# Substitutions in an antibody against SutR

The surface this antibody covers on SutR, an HTH-type transcriptional regulator from Hyphomicrobiales, is mostly helical. It includes a group of positively charged arginines and a loop where an isoleucine sits among small and polar residues. All complexes described here are computer models, and the binding outcomes are predictions drawn from them.

Target sequence: MNKAGEIEQETQQVAEAIGRDVRALRRARGLTLQALADKINRSVGYVSQIERGISNLGVDDLRKLGAALNVPIGFFLEHHDADPADRGIVVRAEARRKVGSREEGFSEELLSPDMTGSFEMLRTEIAPGATSKHLIHRPTEEAAFLVRGALEIWVEDRHYKLEPGDAFRFHDQNVRWHNPTDEPAILVWVVAPPVY

Starting antibody variable domains: VH: EVQLVESGGGLMRPGGSLKLSCAASGFTLSDYYMSWVRQTPEKRLEWVAYISLDGSLTYYADTEKGRFTISRDNAKNTLYLQLSSLKIEDTAMYYCVREEDELIMWDYWGQGTSVTVSS VL: DIKMTQSPSSMYASLGERVTFTCKASQDIENLLSWFQQRPGKSPKTLIYRADKLADGVPSRFSGSGSGQDYSLTISSLEYEDMGVYFCLQLFNLPFTFGGGTKLELK

The predicted pose of the binder on its target:
Amino acid sequence: MNKAGEIEQETQQVAEAIGRDVRALRRARGLTLQALADKINRSVGYVSQIERGISNLGVDDLRKLGAALNVPIGFFLEHHDADPADRGIVVRAEARRKVGSREEGFSEELLSPDMTGSFEMLRTEIAPGATSKHLIHRPTEEAAFLVRGALEIWVEDRHYKLEPGDAFRFHDQNVRWHNPTDEPAILVWVVAPPVY
Amino acid sequence: EVQLVESGGGLMRPGGSLKLSCAASGFTLSDYYMSWVRQTPEKRLEWVAYISLDGSLTYYADTEKGRFTISRDNAKNTLYLQLSSLKIEDTAMYYCVREEDELIMWDYWGQGTSVTVSS
Amino acid sequence: DIKMTQSPSSMYASLGERVTFTCKASQDIENLLSWFQQRPGKSPKTLIYRADKLADGVPSRFSGSGSGQDYSLTISSLEYEDMGVYFCLQLFNLPFTFGGGTKLELK
Repeated sequence: MNKAGEIEQETQQVAEAIGRDVRALRRARGLTLQALADKINRSVGYVSQIERGISNLGVDDLRKLGAALNVPIGFFLEHHDADPADRGIVVRAEARRKVGSREEGFSEELLSPDMTGSFEMLRTEIAPGATSKHLIHRPTEEAAFLVRGALEIWVEDRHYKLEPGDAFRFHDQNVRWHNPTDEPAILVWVVAPPVY
Repeated sequence: EVQLVESGGGLMRPGGSLKLSCAASGFTLSDYYMSWVRQTPEKRLEWVAYISLDGSLTYYADTEKGRFTISRDNAKNTLYLQLSSLKIEDTAMYYCVREEDELIMWDYWGQGTSVTVSS
Repeated sequence: DIKMTQSPSSMYASLGERVTFTCKASQDIENLLSWFQQRPGKSPKTLIYRADKLADGVPSRFSGSGSGQDYSLTISSLEYEDMGVYFCLQLFNLPFTFGGGTKLELK
């Protein structure tokens, strides 16, 4: 395959990867094709073409999709930079994709190699002193492992203080959290099904 | 009136090459995504290739990947399928098909052109 | 690849009879399913798109239904001109895939 053929093949693979990500995010958010189309002011056919990987997708449309699906635009673009030998299996620490956060002091990186799995694994960092501002209730089963730092959590009305090595699980429940320390809390967090 | 007229089919030996054309009339080809579909002698329908509006993105069925090339000349209102390294199993009636993307509907099929590959 | 399974493979029916064909997808295709009719010696013609929407010029005796993985095409009162082969197609994901067809013959 010559250099021109390699460029064309890589362009197709990027379009296909973006399309798979858009579909996975849309389904995870419980959106129909029509609902996503409405959010980005495009036709249902346009969204379908994107998800099938056969659309000439521009930067403005990526920004609209990112806003509608609550991910930064870089989420769609960073995946294609991974070493081909690693794709689908290995996520290198320097190649993690950042997932947008609705909470201040709460940041997440995707540890899963793509969005085709039945669950997603995340590296979660909760800044010193950070407290959740909202009770978050998702139709998911979630589990986490505290790697470093300390964390306080409330699952419904029950309060727990966690130390490194502790783990917790909840499903379809209201959760709050607080980092009472001067150090970041680092967790491995699993969500099933994926809902960013 | 919307019409799709395929041409360029014929009898070929294995390993040969053939270029199919699909002349569009009654609409502007550049407004539509297009596909090639084939129907085998057993009457099975198989999607072959798909092309974006300006031709910059193409996709092929795995069995044809690397042997077939879909292209479009929007100025001539014509779709093409280049068949190379033909095999006996490529024997089929070849149709071009228009997609109405707002509706996600294949709304018009051509009449077909016959390709026979035999030794 | 998404496998499309049609049943029955062939069917005999009388004029005026209600006829139903089925198409099962190997995964959820979000109603991105089309039905085509192919009369003997003719090109396929689109009947239904997006599972339940009637294409222009198609008689109202045709209707589509279903969701997720399971889809059906119904002819409410069979007419002579309805003889032929009926195919389903998913447009959810590449590669696009057809069902194997259902042949409808007059009893």

Numbering runs sequentially along each chain rather than following an antibody convention. Antibody residues are labelled heavy-chain or light-chain, and unlabelled residues belong to the target. Each round modifies the best design so far and is compared with it.

## Round 1: heavy-chain Y33L/Y50W, light-chain D28L

Heavy-chain Tyr33 (CDR-H1) rests against Gln49 and Ile54, while heavy-chain Tyr50 (CDR-H2) hydrogen-bonds to Gln49 and touches Ile54. Light-chain Asp28 (CDR-L1) forms a salt bridge with Arg27.

Predicted binding is weaker, and the variant has no reliable placement on the target. Removing polar partners from Gln49 and Arg27 may contribute, but the substitutions cannot be judged separately.

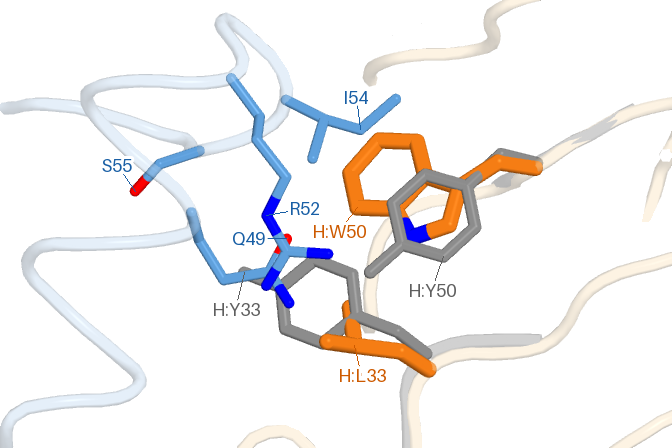
Heavy-chain Y33L/Y50W overlaid on the earlier pose near Gln49 and Ile54, with old side chains gray, new ones orange and target residues blue. Throughout, dashed lines are the polar contacts of just the one model drawn; some don't hold up in repeat predictions, and the text doesn't count them.

## Round 2: heavy-chain Y50L, light-chain E30D/L32F

Alongside the change at heavy-chain Tyr50 come two in CDR-L1, where light-chain Glu30 pairs with Arg26 and Arg27 and light-chain Leu32 contacts Leu33.

This variant is predicted to bind worse, with an uncertain pose. Aspartate keeps the charge but has less reach, and phenylalanine needs more room than leucine; either could matter, as could the heavy-chain change.

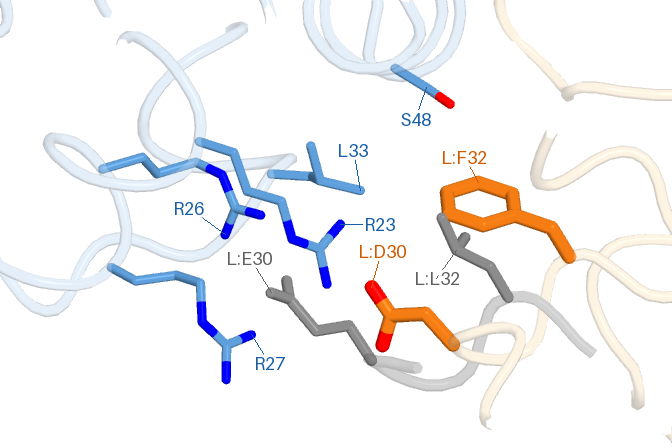
Light-chain E30D/L32F beside Arg26, Arg27 and Leu33.

## Round 3: heavy-chain S52N/D54L, light-chain D28I

In CDR-H2, heavy-chain Ser52 grazes Ile54 and heavy-chain Asp54 hydrogen-bonds to Asn56. Light-chain Asp28 is the partner of Arg27.

Predicted affinity falls, and no dependable binding arrangement emerges. Replacing both aspartates with hydrocarbon side chains may leave them poorly matched to their polar neighbours.

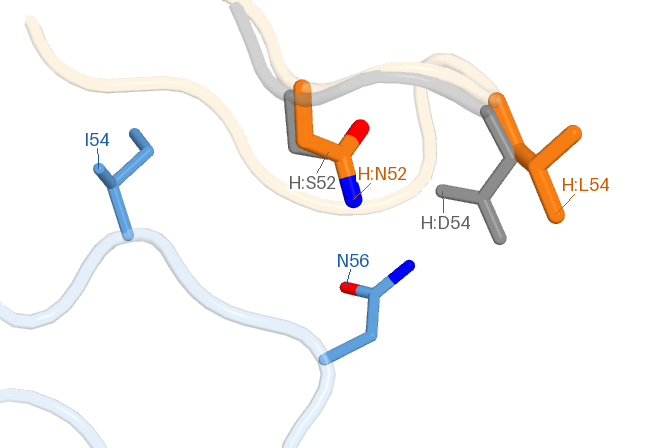
Heavy-chain S52N/D54L overlaid on the earlier pose near Ile54 and Asn56.

## Round 4: heavy-chain L57T, light-chain L94E

Heavy-chain Leu57 (CDR-H2) lies against Gln12, Ile54 and Ser55. Light-chain Leu94 (CDR-L3) only brushes Arg52.

The pair is predicted to be harmful, and the new contacts are uncertain. Threonine may cover less of the target than leucine, and adding an acid near Arg52 is apparently no guarantee of a useful salt bridge.

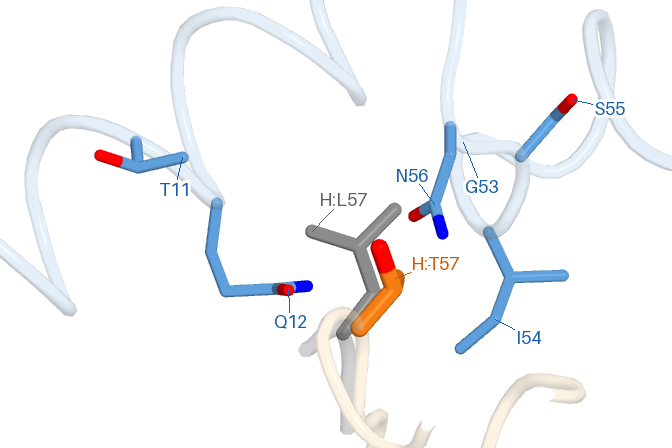
Heavy-chain L57T overlaid on the earlier pose near Gln12, Ile54 and Ser55.

## Round 5: heavy-chain I104Y

Heavy-chain Ile104 (CDR-H3) nestles against the helix bearing Val44, Gly45 and Ser48.

Predicted binding is reduced by this substitution alone, leaving the antibody's position unsettled. Small target residues let a side chain approach the helix closely, and a tyrosine ring probably fits that space less well than isoleucine.

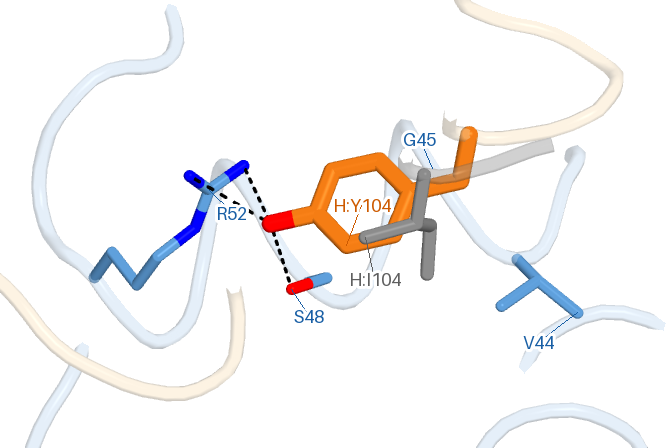
Heavy-chain I104Y beside Val44, Gly45 and Ser48.

## Round 6: heavy-chain L57Q, light-chain F92D

Heavy-chain Leu57 spans Gln12, Ile54 and Ser55. Light-chain Phe92 (CDR-L3) leans on Arg23 and hydrogen-bonds to it through its backbone.

Predicted binding is essentially unchanged, so neither substitution is kept. Light-chain Asp92 makes a salt bridge with Arg23, but heavy-chain Gln57 retains only Ile54, and heavy-chain Glu99 loses its hydrogen bond to Gln49. Gains and losses may cancel.

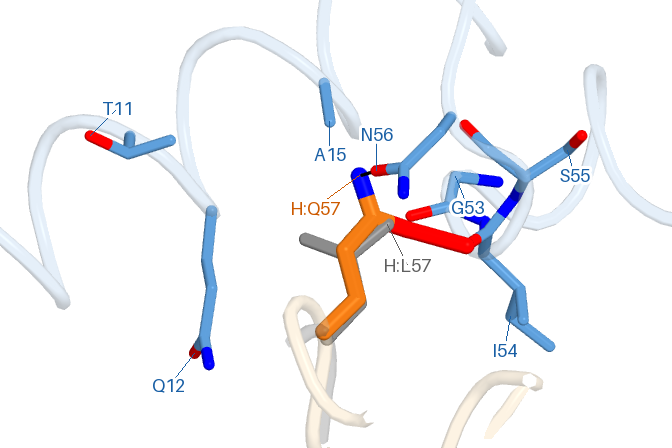
Heavy-chain L57Q near Gln12, Ile54 and Ser55.

## Round 7: heavy-chain T58V/I104Y, light-chain E30K

Heavy-chain Thr58 (CDR-H2) hydrogen-bonds to Gln12 through its backbone. Heavy-chain Ile104 meets the Val44 helix, and light-chain Glu30 bridges Arg26 and Arg27.

Predicted binding is weaker, without a trustworthy pose. Heavy-chain I104Y was already unfavorable alone, and lysine puts a positive charge where arginines would be expected to repel it. The valine's effect is unknown.

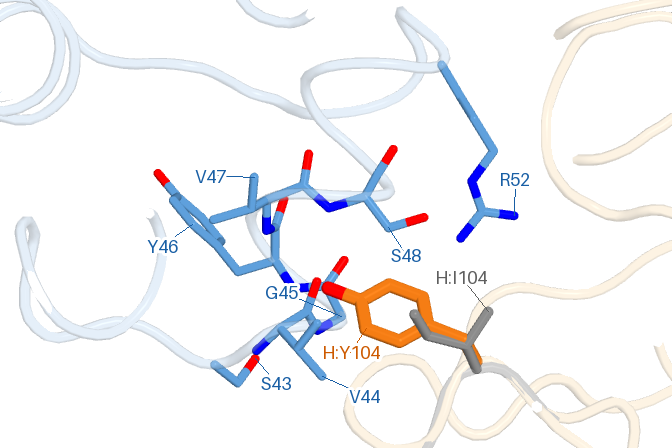
Heavy-chain I104Y overlaid on the earlier pose near Val44, Gly45 and Ser48.

## Round 8: heavy-chain I104L, light-chain F92L

Leucine replaces both heavy-chain Ile104, against Val44, Gly45 and Ser48, and light-chain Phe92, against Arg23.

The variant is predicted to bind worse, and its interface is poorly defined. Leucine branches differently from isoleucine, which could spoil a close fit. It also offers Arg23 neither a ring nor a charge.

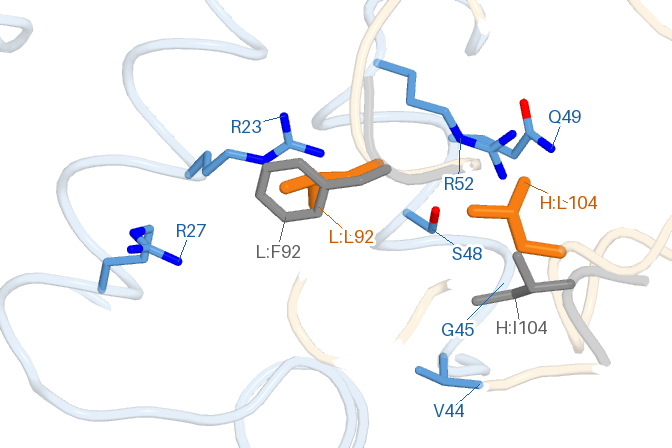
Heavy-chain I104L and light-chain F92L overlaid on the earlier pose near Val44, Ser48 and Arg23.

## Round 9: heavy-chain Y50Q

Heavy-chain Tyr50 combines a hydrogen bond to Gln49 with nonpolar contact to Ile54.

Predicted affinity falls, and the model cannot place the antibody with confidence. Glutamine can still form hydrogen bonds, so the loss may lie in shape or in nonpolar surface facing Ile54.

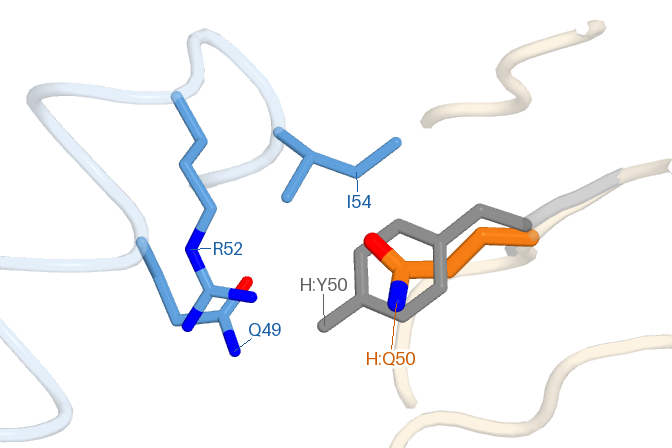
Heavy-chain Y50Q overlaid on the earlier pose near Gln49, Arg52 and Ile54.

## Round 10: light-chain D28I/L32H/L91Q

Light-chain Asp28 pairs with Arg27, light-chain Leu32 touches Leu33, and light-chain Leu91 (CDR-L3) skims Ser48 and Arg52.

Together these substitutions are predicted to be harmful, and the binding mode is unclear. Polar histidine may suit Leu33 less well than leucine does, though the other changes could equally be responsible.

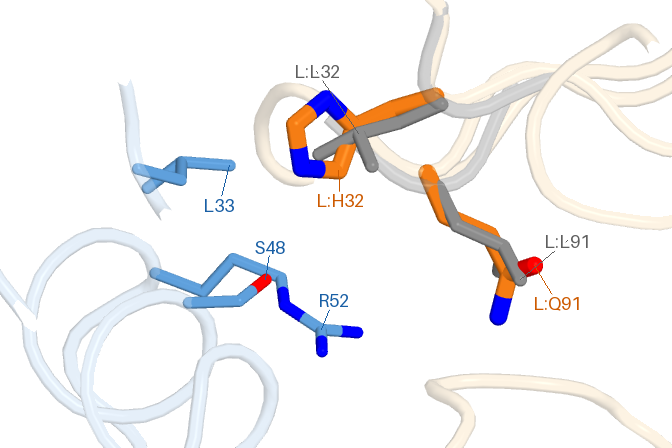
Light-chain L32H/L91Q overlaid on the earlier pose near Leu33, Ser48 and Arg52.

## Round 11: light-chain E30Y/L94G

Light-chain Glu30 engages Arg26 and Arg27, while light-chain Leu94 sits at the fringe of Arg52.

Predicted binding is reduced, with no firm pose to inspect. Tyrosine cannot reproduce the salt bridges, and glycine may loosen CDR-L3. The starting antibody remains the best design so far.

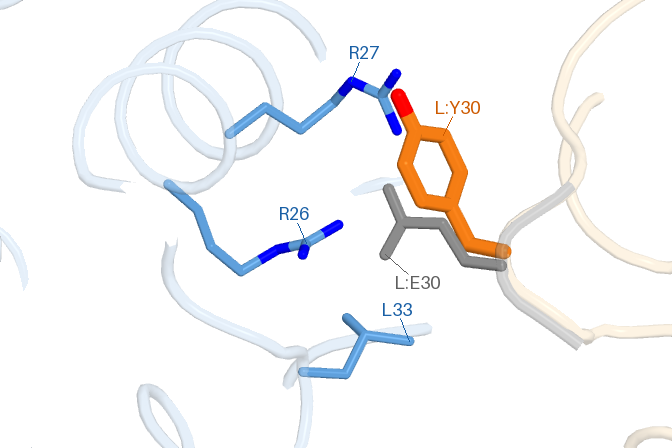
Light-chain E30Y overlaid on the earlier pose near Arg26, Arg27 and Leu33.

## Round 12: light-chain L91V/N93E/L94F

In CDR-L3, light-chain Leu91 has marginal contact with Ser48 and Arg52, and light-chain Leu94 with Arg52. Light-chain Asn93 hydrogen-bonds to Arg23.

Predicted binding is stronger, and all three substitutions carry forward. Light-chain Glu93 forms a salt bridge with Arg23, light-chain Phe94 reaches Ile54, and the backbone of light-chain Val91 hydrogen-bonds to Arg52. Heavy-chain Tyr59 also gains contact with Gly53, and light-chain Arg50 with Val44.

Better charge pairing and nonpolar coverage plausibly help, although the credit cannot be divided. Light-chain Asp28 loses its salt bridge to Arg27, which suggests that this link is dispensable here.

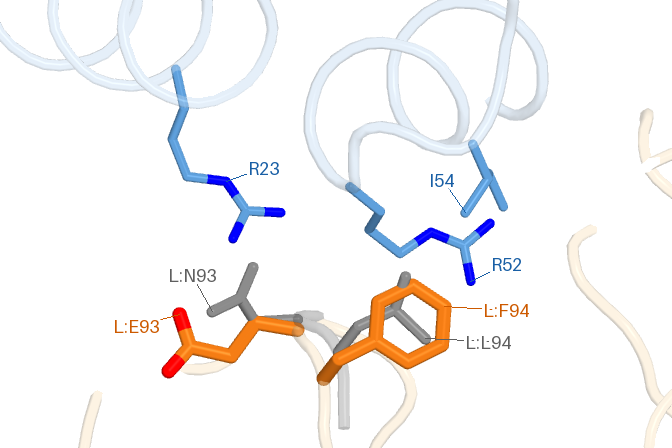
Light-chain N93E/L94F beside Arg23, Arg52 and Ile54.

## Round 13: heavy-chain Y33N

In the best design so far, heavy-chain Tyr33 touches Gln49 and Ile54 and hydrogen-bonds to the Ile54 backbone.

Predicted affinity rises, and the substitution is kept. Heavy-chain Asn33 hydrogen-bonds to Gln49, a pairing of amides that the leucine of round 1 could not offer.

Neighbouring contacts shift too. Heavy-chain Tyr50 gains a hydrogen bond to Arg52, and heavy-chain Asp54 takes over from heavy-chain Ser56 in bonding to Asn56. Ile54 gains heavy-chain Asp54 as a neighbour but loses heavy-chain Tyr50 and Leu57. The benefit may reflect this rearrangement as well as the new bond to Gln49.

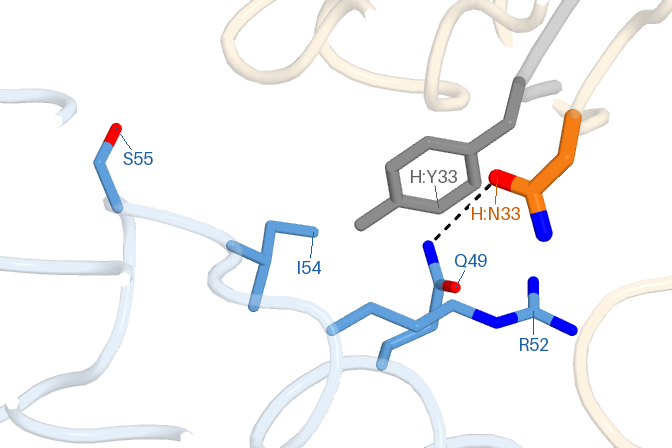
Heavy-chain Y33N beside Gln49 and Ile54.

## Round 14: heavy-chain Y50I/D101G

Heavy-chain Tyr50 now hydrogen-bonds to Gln49 and Arg52, and heavy-chain Asp101 (CDR-H3) rests against Gln49.

Predicted binding is improved, and both substitutions are retained. Heavy-chain Ile50 contacts Ile54, while heavy-chain Gly101 only grazes Gly45, Tyr46 and Gln49. Heavy-chain Ser52 settles against Ile54, and heavy-chain Ser56 regains Asn56, as heavy-chain Asp54 releases both. Heavy-chain Leu57 gains Ala15 and loses a contact with Arg52.

Isoleucine suits the nonpolar Ile54, and glycine may give CDR-H3 more room. Earlier replacements of heavy-chain Tyr50, including the similar leucine, came in variants predicted to bind worse. The difference could lie in isoleucine's shape, the accompanying glycine, or heavy-chain Asn33 now serving Gln49.

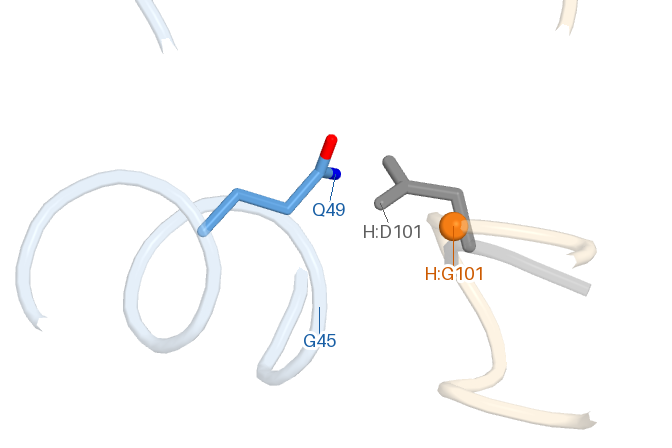
Heavy-chain D101G beside Gly45 and Gln49.

## The resulting antibody

The best design overall carries heavy-chain Y33N/Y50I/D101G and light-chain L91V/N93E/L94F. It is predicted to bind far better than the starting antibody, with a confidently modelled interface.

Final sequences: VH: EVQLVESGGGLMRPGGSLKLSCAASGFTLSDYNMSWVRQTPEKRLEWVAIISLDGSLTYYADTEKGRFTISRDNAKNTLYLQLSSLKIEDTAMYYCVREEGELIMWDYWGQGTSVTVSS VL: DIKMTQSPSSMYASLGERVTFTCKASQDIENLLSWFQQRPGKSPKTLIYRADKLADGVPSRFSGSGSGQDYSLTISSLEYEDMGVYFCLQVFEFPFTFGGGTKLELK

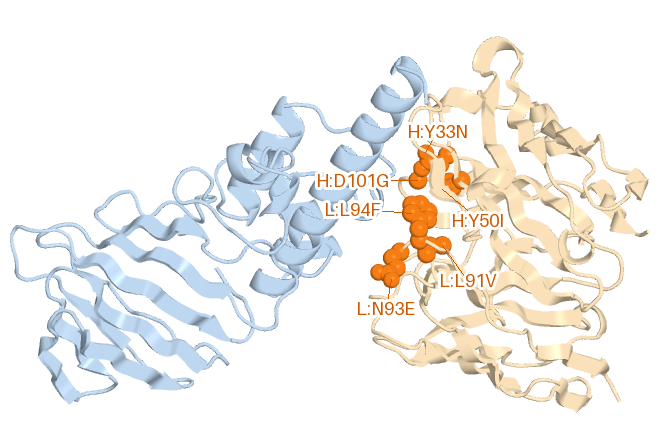
The whole final complex, with the target pale blue, the antibody pale orange and side chains that differ from the start shown as orange spheres.

## What this target wants from a binder

The predictions favor acidic side chains facing the arginines: light-chain Glu93 for Arg23, light-chain Glu30 for Arg26 and Arg27, and heavy-chain Glu99 for Arg52. Light-chain Phe92 and Phe96 add aromatic contact with Arg23 and Arg52, respectively.

They also favor nonpolar cover for Ile54, supplied by heavy-chain Ile50, Leu57 and Tyr59 and light-chain Phe94. Heavy-chain Ile104 suits the Val44 helix, and light-chain Leu32 suits Leu33. Polar partners complete the interface: heavy-chain Asn33 for Gln49, heavy-chain Ser56 for Asn56, and heavy-chain Glu102 for Ser43 and the Gly45 backbone.

The clearest things to avoid are tyrosine at heavy-chain position 104 and glutamine at heavy-chain position 50, each predicted to be harmful alone in the starting antibody. Replacing light-chain Glu30 or Leu32 also looks risky, though that evidence comes only from combined substitutions.